# Substitutions in a minibinder directed at a DUF2087 domain-containing protein

The starting design is a 74-residue helical minibinder, modelled against a DUF2087 domain-containing protein with its helices 2 and 3 at the interface.

Starting design: QPPHLTEAEFRERARRLRGSSRYGRFAFEWAMEQARREIARERGIPEDEPLSDEELIEIALRGQRRAEEFMRQQ

Target: MEDNKMTESEMKFRDATIRNFFDKEGRLKSIPGQKKKKLVLLEHLISKLNAENQYTEKEINAFIKQYHDDFCTIRREFIVQGFMDREDNMYRINGREMWTKWEELK

Here is the predicted structure of the unmutated complex.
Amino acid sequence: MEDNKMTESEMKFRDATIRNFFDKEGRLKSIPGQKKKKLVLLEHLISKLNAENQYTEKEINAFIKQYHDDFCTIRREFIVQGFMDREDNMYRINGREMWTKWEELK
Amino acid sequence: QPPHLTEAEFRERARRLRGSSRYGRFAFEWAMEQARREIARERGIPEDEPLSDEELIEIALRGQRRAEEFMRQQ
């Protein structure tokens, strides 16, 4: 239900989600079951990458493993939710128009 | 948006969304659904059977190729 339309409410939800799911060392405690929270997490991780770069699969695996040991699940979600593309074994970050946006859920 | 738009329904709605910020996402979602059906049919996967991680990735990549084509026409 849309009970407010304020950007501040969305920022508070994002910040609370990050606070709840990342520990003090910055590692991801668990992958959220709720889709909206999972998308927030995926965007957070994507924001740490350089949008103009291409990455090998080894580089993406190593990046994700800094935060969570089950990097295969997160890597798959990057592709399925439209954050990343893979072509010729190279990963790149898609333009935002391709992303599944958590702000548009509910 | 319903998960099962026909091609005709997709093209009609896509025509109305051309040039908008929602066009790419709409095209990607439809393209992924078509890719899912195509891969399931090509490999004889029952509709109610869970897809493997590799199948999900293949579906998404095929969907992205098609969505890029749609967005290029915008």
């Amino acid at each position: 239900m849309e009970d407010n339309k304020m950007t501040e409410s969305e920022m508070k939800f994002r910040d609370a989600t990050i606070r709840n799911f990342f520990d003090k060392e910055g590692r991801l405690k668990s992958i959220p079951g709720q889709k909206k929270k999972k998308l927030v997490l995926l965007e957070h991780l994507i924001s740490k990458l350089n949008a103009e770069n291409q990455y090998t699969e080894k580089e993406i695996n190593a990046f994700i493993k800094q935060y969570h040991d089950d990097f295969c699940t997160i890597r798959r979600e990057f592709i399925v939710q439209g954050f990343m593309d893979r072509e010729d074994n190279m990963y790149r970050i898609n333009g935002r128009e391709m992303w599944t946006k958590w702000e548009e859920l509910k | 948006q319903p998960p099962h738009l026909t091609e005709a329904e997709f093209r009609e709605r896509a025509r109305r969304l051309r040039g908008s910020s929602r066009y790419g996402r709409f095209a990607f979602e439809w393209a992924m659904e078509q890719a899912r059906r195509e891969i399931a049919r090509e490999r004889g996967i029952p509709e109610d059977e869970p897809l493997s991680d590799e199948e999900l990735i293949e579906i998404a990549l095929r969907g992205q190729r098609r969505a890029e084509e749609f967005m290029r026409q915008q």

Binder helix 3 supplies most contacts. Its D53, L56 and I57 gather around target R76, while its A60 and L61 cover target I79. Further along, binder Q64, R65 and E68 meet a polar patch formed by target D85, R92 and N94. From helix 2, binder R25 and F28 reach the target's M98–T100 segment.

All structures, and all gains or losses in binding, are computational estimates rather than measurements. Each candidate is made from, and compared with, the parent, meaning the best design so far.

## 1. R22→W and Q64→I

R22→W with Q64→I is predicted to bind much more weakly than the parent, and no reliable pose emerges. Binder R22 only grazes target E104, but Q64 hydrogen-bonds to target N94 and the backbone of I79 and M84. Isoleucine's side chain cannot make these bonds, which may contribute.

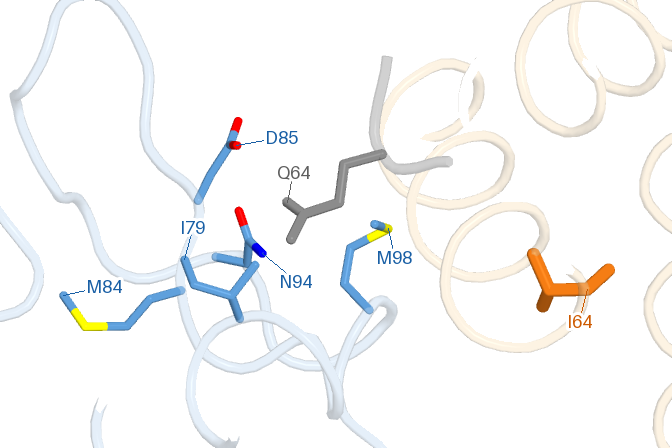
Q64→I overlaid on the parent's pose near target I79, M84, D85 and N94, with the old side chain gray, the new one orange and target residues blue. Here and below, any dashes link polar atoms that lie close in one sampled model; a bond that most other predictions lack is treated as absent in the text.

## 2. E68→D and M71→N

The E68→D, M71→N candidate is expected to bind far less strongly than the parent, and its placement is uncertain. In the parent, binder E68 pairs with target R92 and binder M71 rests on target M98. Both replacements are shorter and might fall out of reach.

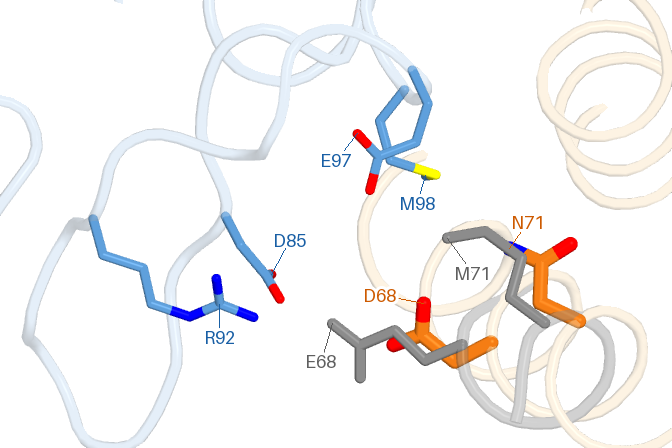
E68→D and M71→N beside target D85, R92 and M98.

## 3. R25→K and I57→D

According to the model, R25→K with I57→D sharply decreases binding, leaving no dependable pose. Binder R25 lies against target W99 and T100, and binder I57 against target R76. Aspartate might seem a natural partner for that arginine, but it sacrifices nonpolar packing. Either substitution could be responsible.

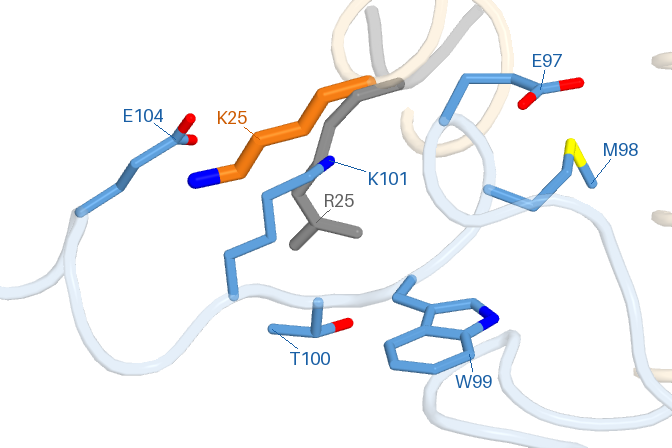
R25→K overlaid on the parent's pose near target W99, T100 and E104.

## 4. Q64→A and E68→Y

Relative to the parent, Q64→A with E68→Y is predicted to bind much worse, and the model cannot settle on a placement. Alanine lacks the hydrogen-bonding amide of binder Q64, and tyrosine cannot form a salt bridge to target R92. Together they plausibly strip the polar patch of two partners.

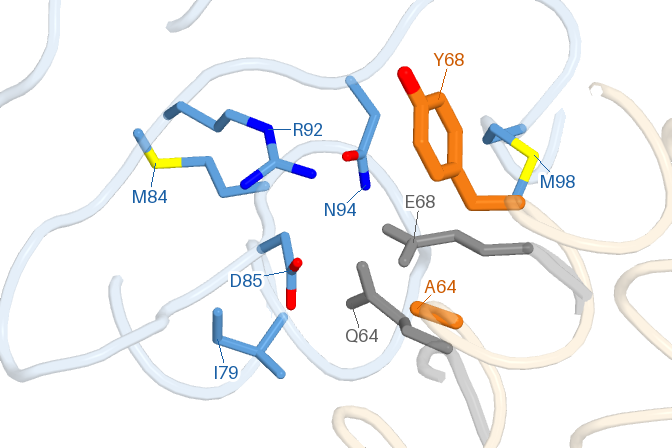
Q64→A and E68→Y near target D85, R92 and N94.

## 5. E29→G and M32→K

Predicted binding for E29→G with M32→K is stronger than the parent's. Binder position 29 has no steady contact before or after. Binder M32 only brushes target V80, whereas K32 hydrogen-bonds to its backbone, a plausible source of the gain. Binder R25 also gains packing on target K101, while binder Q64 loses its bond to target M84. Both substitutions are carried forward.

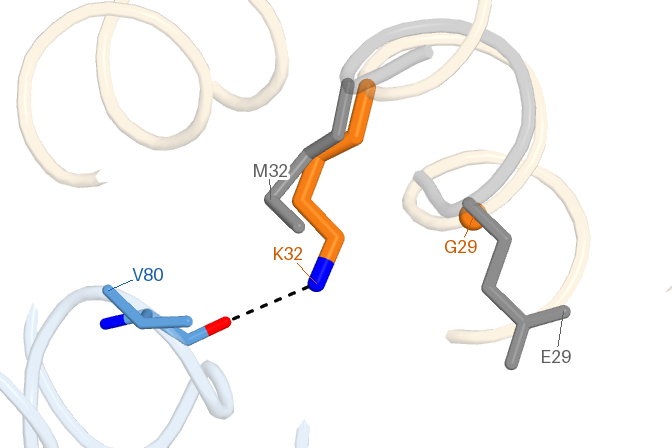
M32→K and E29→G with target V80.

## 6. R25→K and Q64→A

The R25→K, Q64→A candidate is computed to bind far less strongly than the new parent. Binder K25 keeps the backbone bond to target E97 and the salt bridge to E104, but loses arginine's packing on target M98 and K101. Binder A64 gives up target D85 and N94. New contacts from binder L61, R65 and A67 apparently cannot compensate.

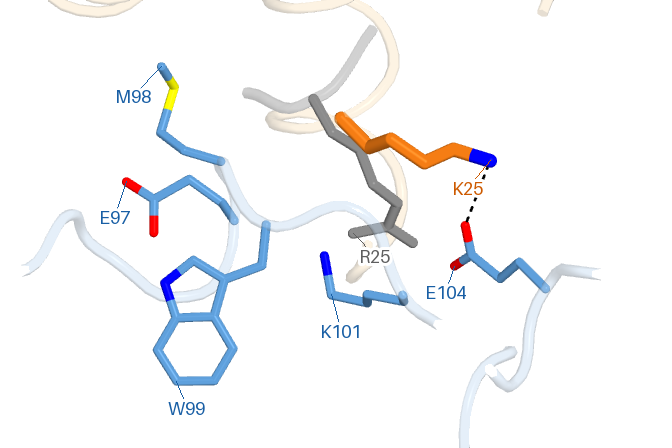
R25→K among target E97, M98, K101 and E104.

## 7. A60→D and L61→Q

In the model, A60→D with L61→Q greatly reduces binding, and no credible pose is found. Both original binder residues pack against target I79, with L61 also touching target R86. Burying an acid and an amide against isoleucine would probably cost hydration without supplying polar partners.

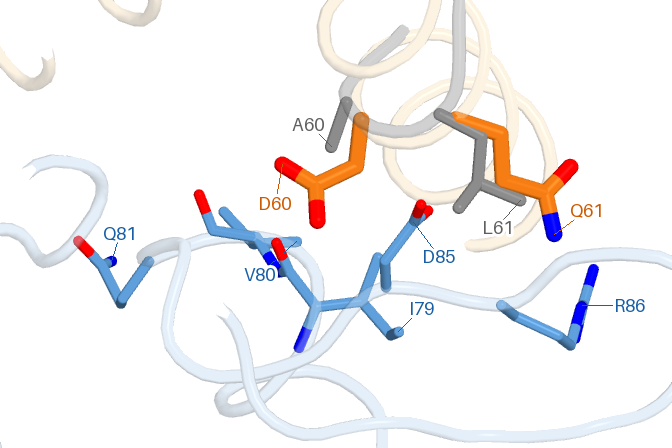
L61→Q and A60→D overlaid on the parent's pose near target I79, V80 and R86.

## 8. Q64→R and M71→F

Compared with the parent, Q64→R with M71→F is predicted to bind worse. Binder R64 retains packing on target D85 and the hydrogen bond to N94, and both new side chains pack on target M98. Binder R65 gains a bond to the target R86 backbone, but binder K32 loses its bond to target V80. These mixed changes do not clearly explain the decline.

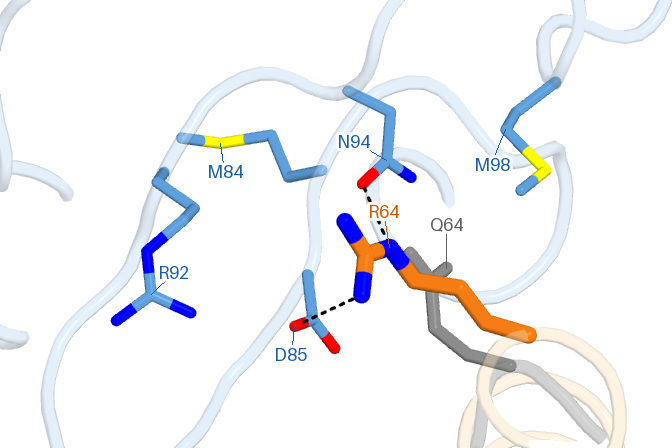
Q64→R near target D85, N94 and M98.

## 9. S21→D and L56→N

S21→D with L56→N gives much weaker predicted binding than the parent, with no trustworthy pose. Binder S21, in a loop, skims target E97, and binder L56 skims target V80. Charge repulsion and lost nonpolar surface are possible causes, but such light contacts explain little.

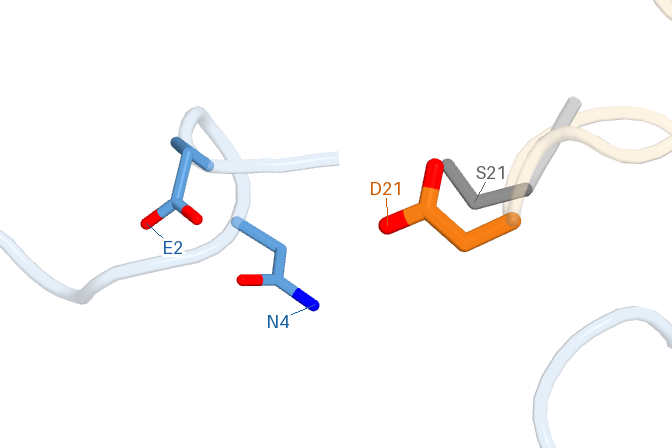
S21→D with target E2 and N4.

## 10. R25→K and Q64→R

The R25→K, Q64→R candidate is expected to bind far less strongly than the parent. Binder R64 adds a salt bridge to target D85, though near the like charge of target R92. Binder K25 only grazes its neighbors, losing the bonds to target E97 and E104. All three candidates with K25 fall steeply, suggesting that charge alone cannot replace arginine, although the substitution is never isolated.

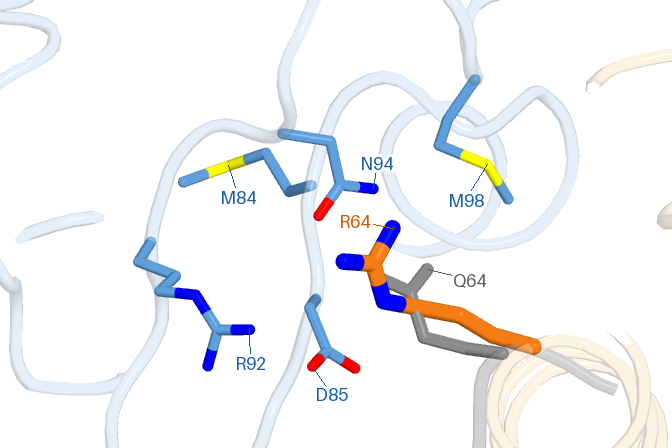
Q64→R beside target D85, R92 and N94.

## 11. Q64→M and R65→K

According to the model, Q64→M with R65→K decreases binding. Binder M64 packs on target I79, M84 and D85 but has no hydrogen bond to N94. Binder K65 loses the salt bridge to target D85 and only brushes E87. The added packing, and a new bond from binder S21 to target E2, seem insufficient replacements.

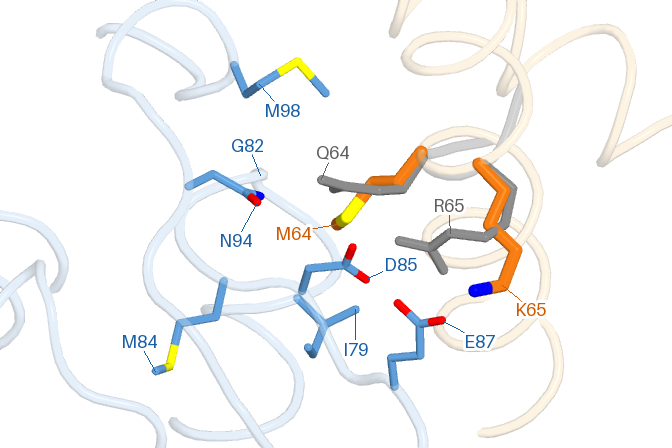
Q64→M and R65→K near target I79, M84, D85 and E87.

## 12. Q64→N and R65→G

Relative to the parent, Q64→N with R65→G is computed to bind much worse, and its pose is unresolved. Asparagine keeps the amide but may be too short to reach target N94. Glycine removes the side chain that pairs with target D85 and could also loosen binder helix 3.

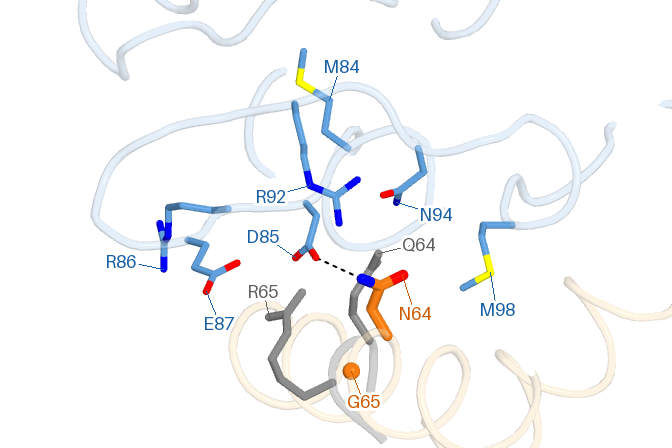
Q64→N and R65→G near target D85, R92 and N94.

## 13. S21→Y and A60→L

Modelled binding for S21→Y with A60→L is far weaker than the parent's. The binder adopts a different pose, in which its L60 packs on target Y55 and E59 instead of I79, and its Y21 has no steady contact. The original fit may leave too little room for leucine.

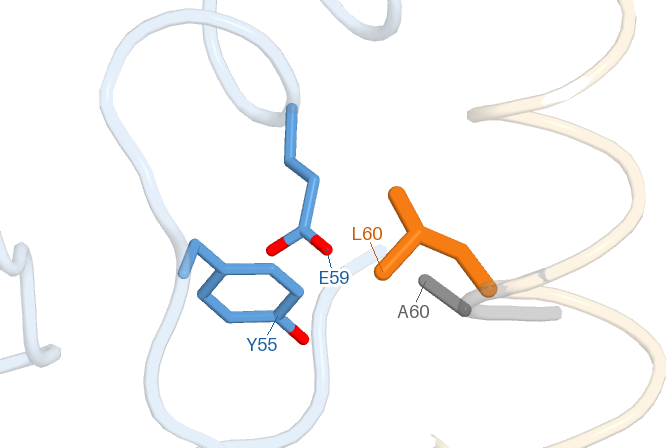
A60→L with target Y55 and E59, the parent binder overlaid on the new pose.

## 14. Q64→R and E68→D

The Q64→R, E68→D candidate is predicted to bind more strongly than the parent. Binder R64 forms a salt bridge with target D85, packs on M98 and keeps the bond to N94. Binder D68 leaves the interface, giving up the salt bridge to target R92 but also ending the close approach to negatively charged D85. Each substitution appeared earlier in candidates predicted to be weaker, so the benefit may depend on their pairing. Both are carried forward.

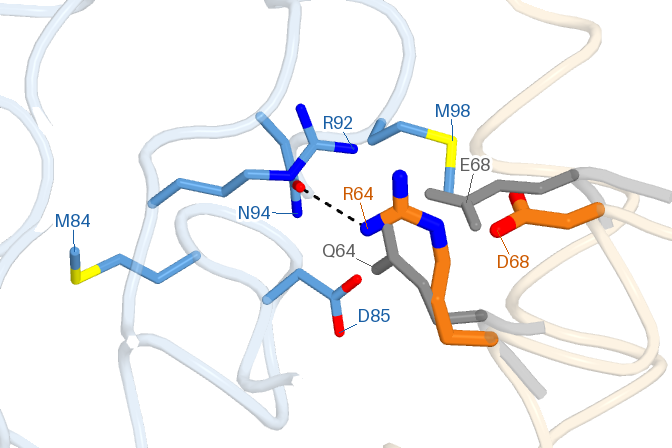
Q64→R and E68→D near target D85, R92, N94 and M98.

## 15. G29→E and A31→F

In the model, G29→E with A31→F increases binding. The restored binder E29 lightly touches target V80 and T100, while position 31 remains without steady contact. Binder R25 gains a bond to the target W99 backbone but loses its backbone-to-backbone bond with E97 and its packing on K101, whose like charge stays close. Binder F28 leaves target G82. The contacts offer no clear explanation, though replacing glycine may steady helix 2. Both substitutions are carried forward.

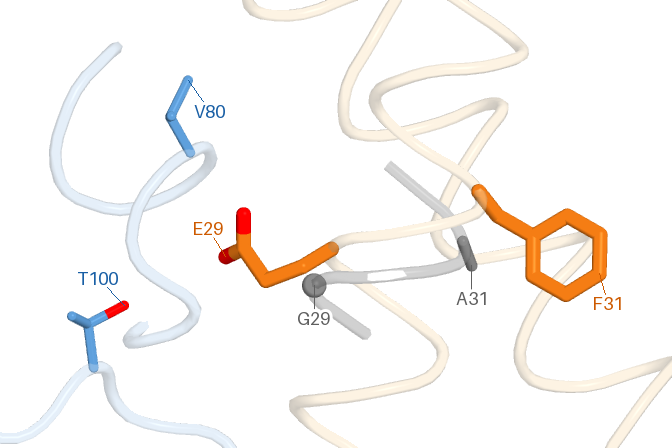
G29→E and A31→F with target V80 and T100.

## 16. L56→Q and L61→P

Against the parent, L56→Q with L61→P is expected to bind much worse, and no convincing pose remains. Binder L56 packs on target R76, and binder L61 on target I79 and R86. Glutamine makes the first position polar, and proline probably distorts helix 3 at the second.

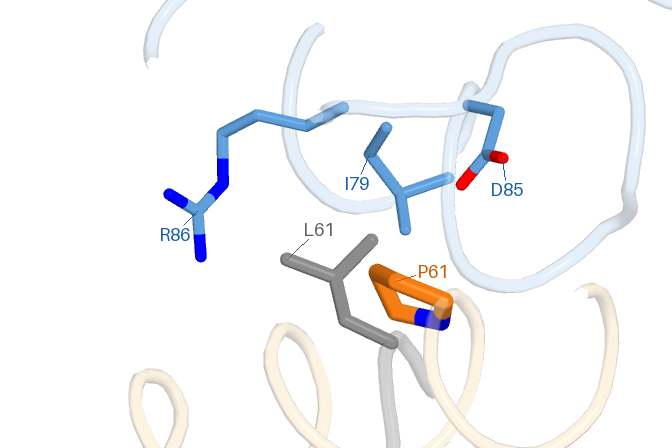
L61→P near target I79, D85 and R86.

## Final design and what the predictions favor

Candidate 15 is the best design overall, with a confidently modelled interface and far stronger predicted binding than the start. Its net substitutions are A31→F, M32→K, Q64→R and E68→D.

Final design: QPPHLTEAEFRERARRLRGSSRYGRFAFEWFKEQARREIARERGIPEDEPLSDEELIEIALRGRRRADEFMRQQ

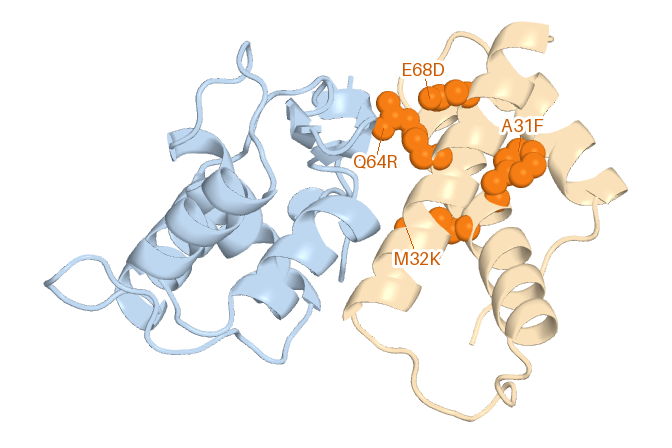
The final complex, with the target pale blue, the binder pale orange and side chains that differ from the start as orange spheres.

Because every candidate carries two substitutions, preferences at single positions are inferences. The predictions favor a nonpolar center on binder helix 3: L56 and I57 against target R76, a small A60 against target I79 and V80, and L61 against target I79 and R86. Binder acids flank it, with D53 pairing with target R76 and E54 with target R86.

At the polar patch, the predictions favor long, positively charged hydrogen-bond donors. Binder R64 and R65 both pair with target D85 and bond to target N94 and the R86 backbone, respectively. R64 is favored in company with the shorter D68.

On helix 2, they favor binder R25 along target E97–W99, sharing target E104 with binder R22. Binder F28 covers target M98, and binder K32 reaches the target V80 backbone.

Features to avoid, judging by the candidates with weaker predicted binding, are polar residues or proline in the nonpolar center, bulk at binder position 60, lysine at 25, short or nonpolar side chains at 64, and loss of arginine at 65.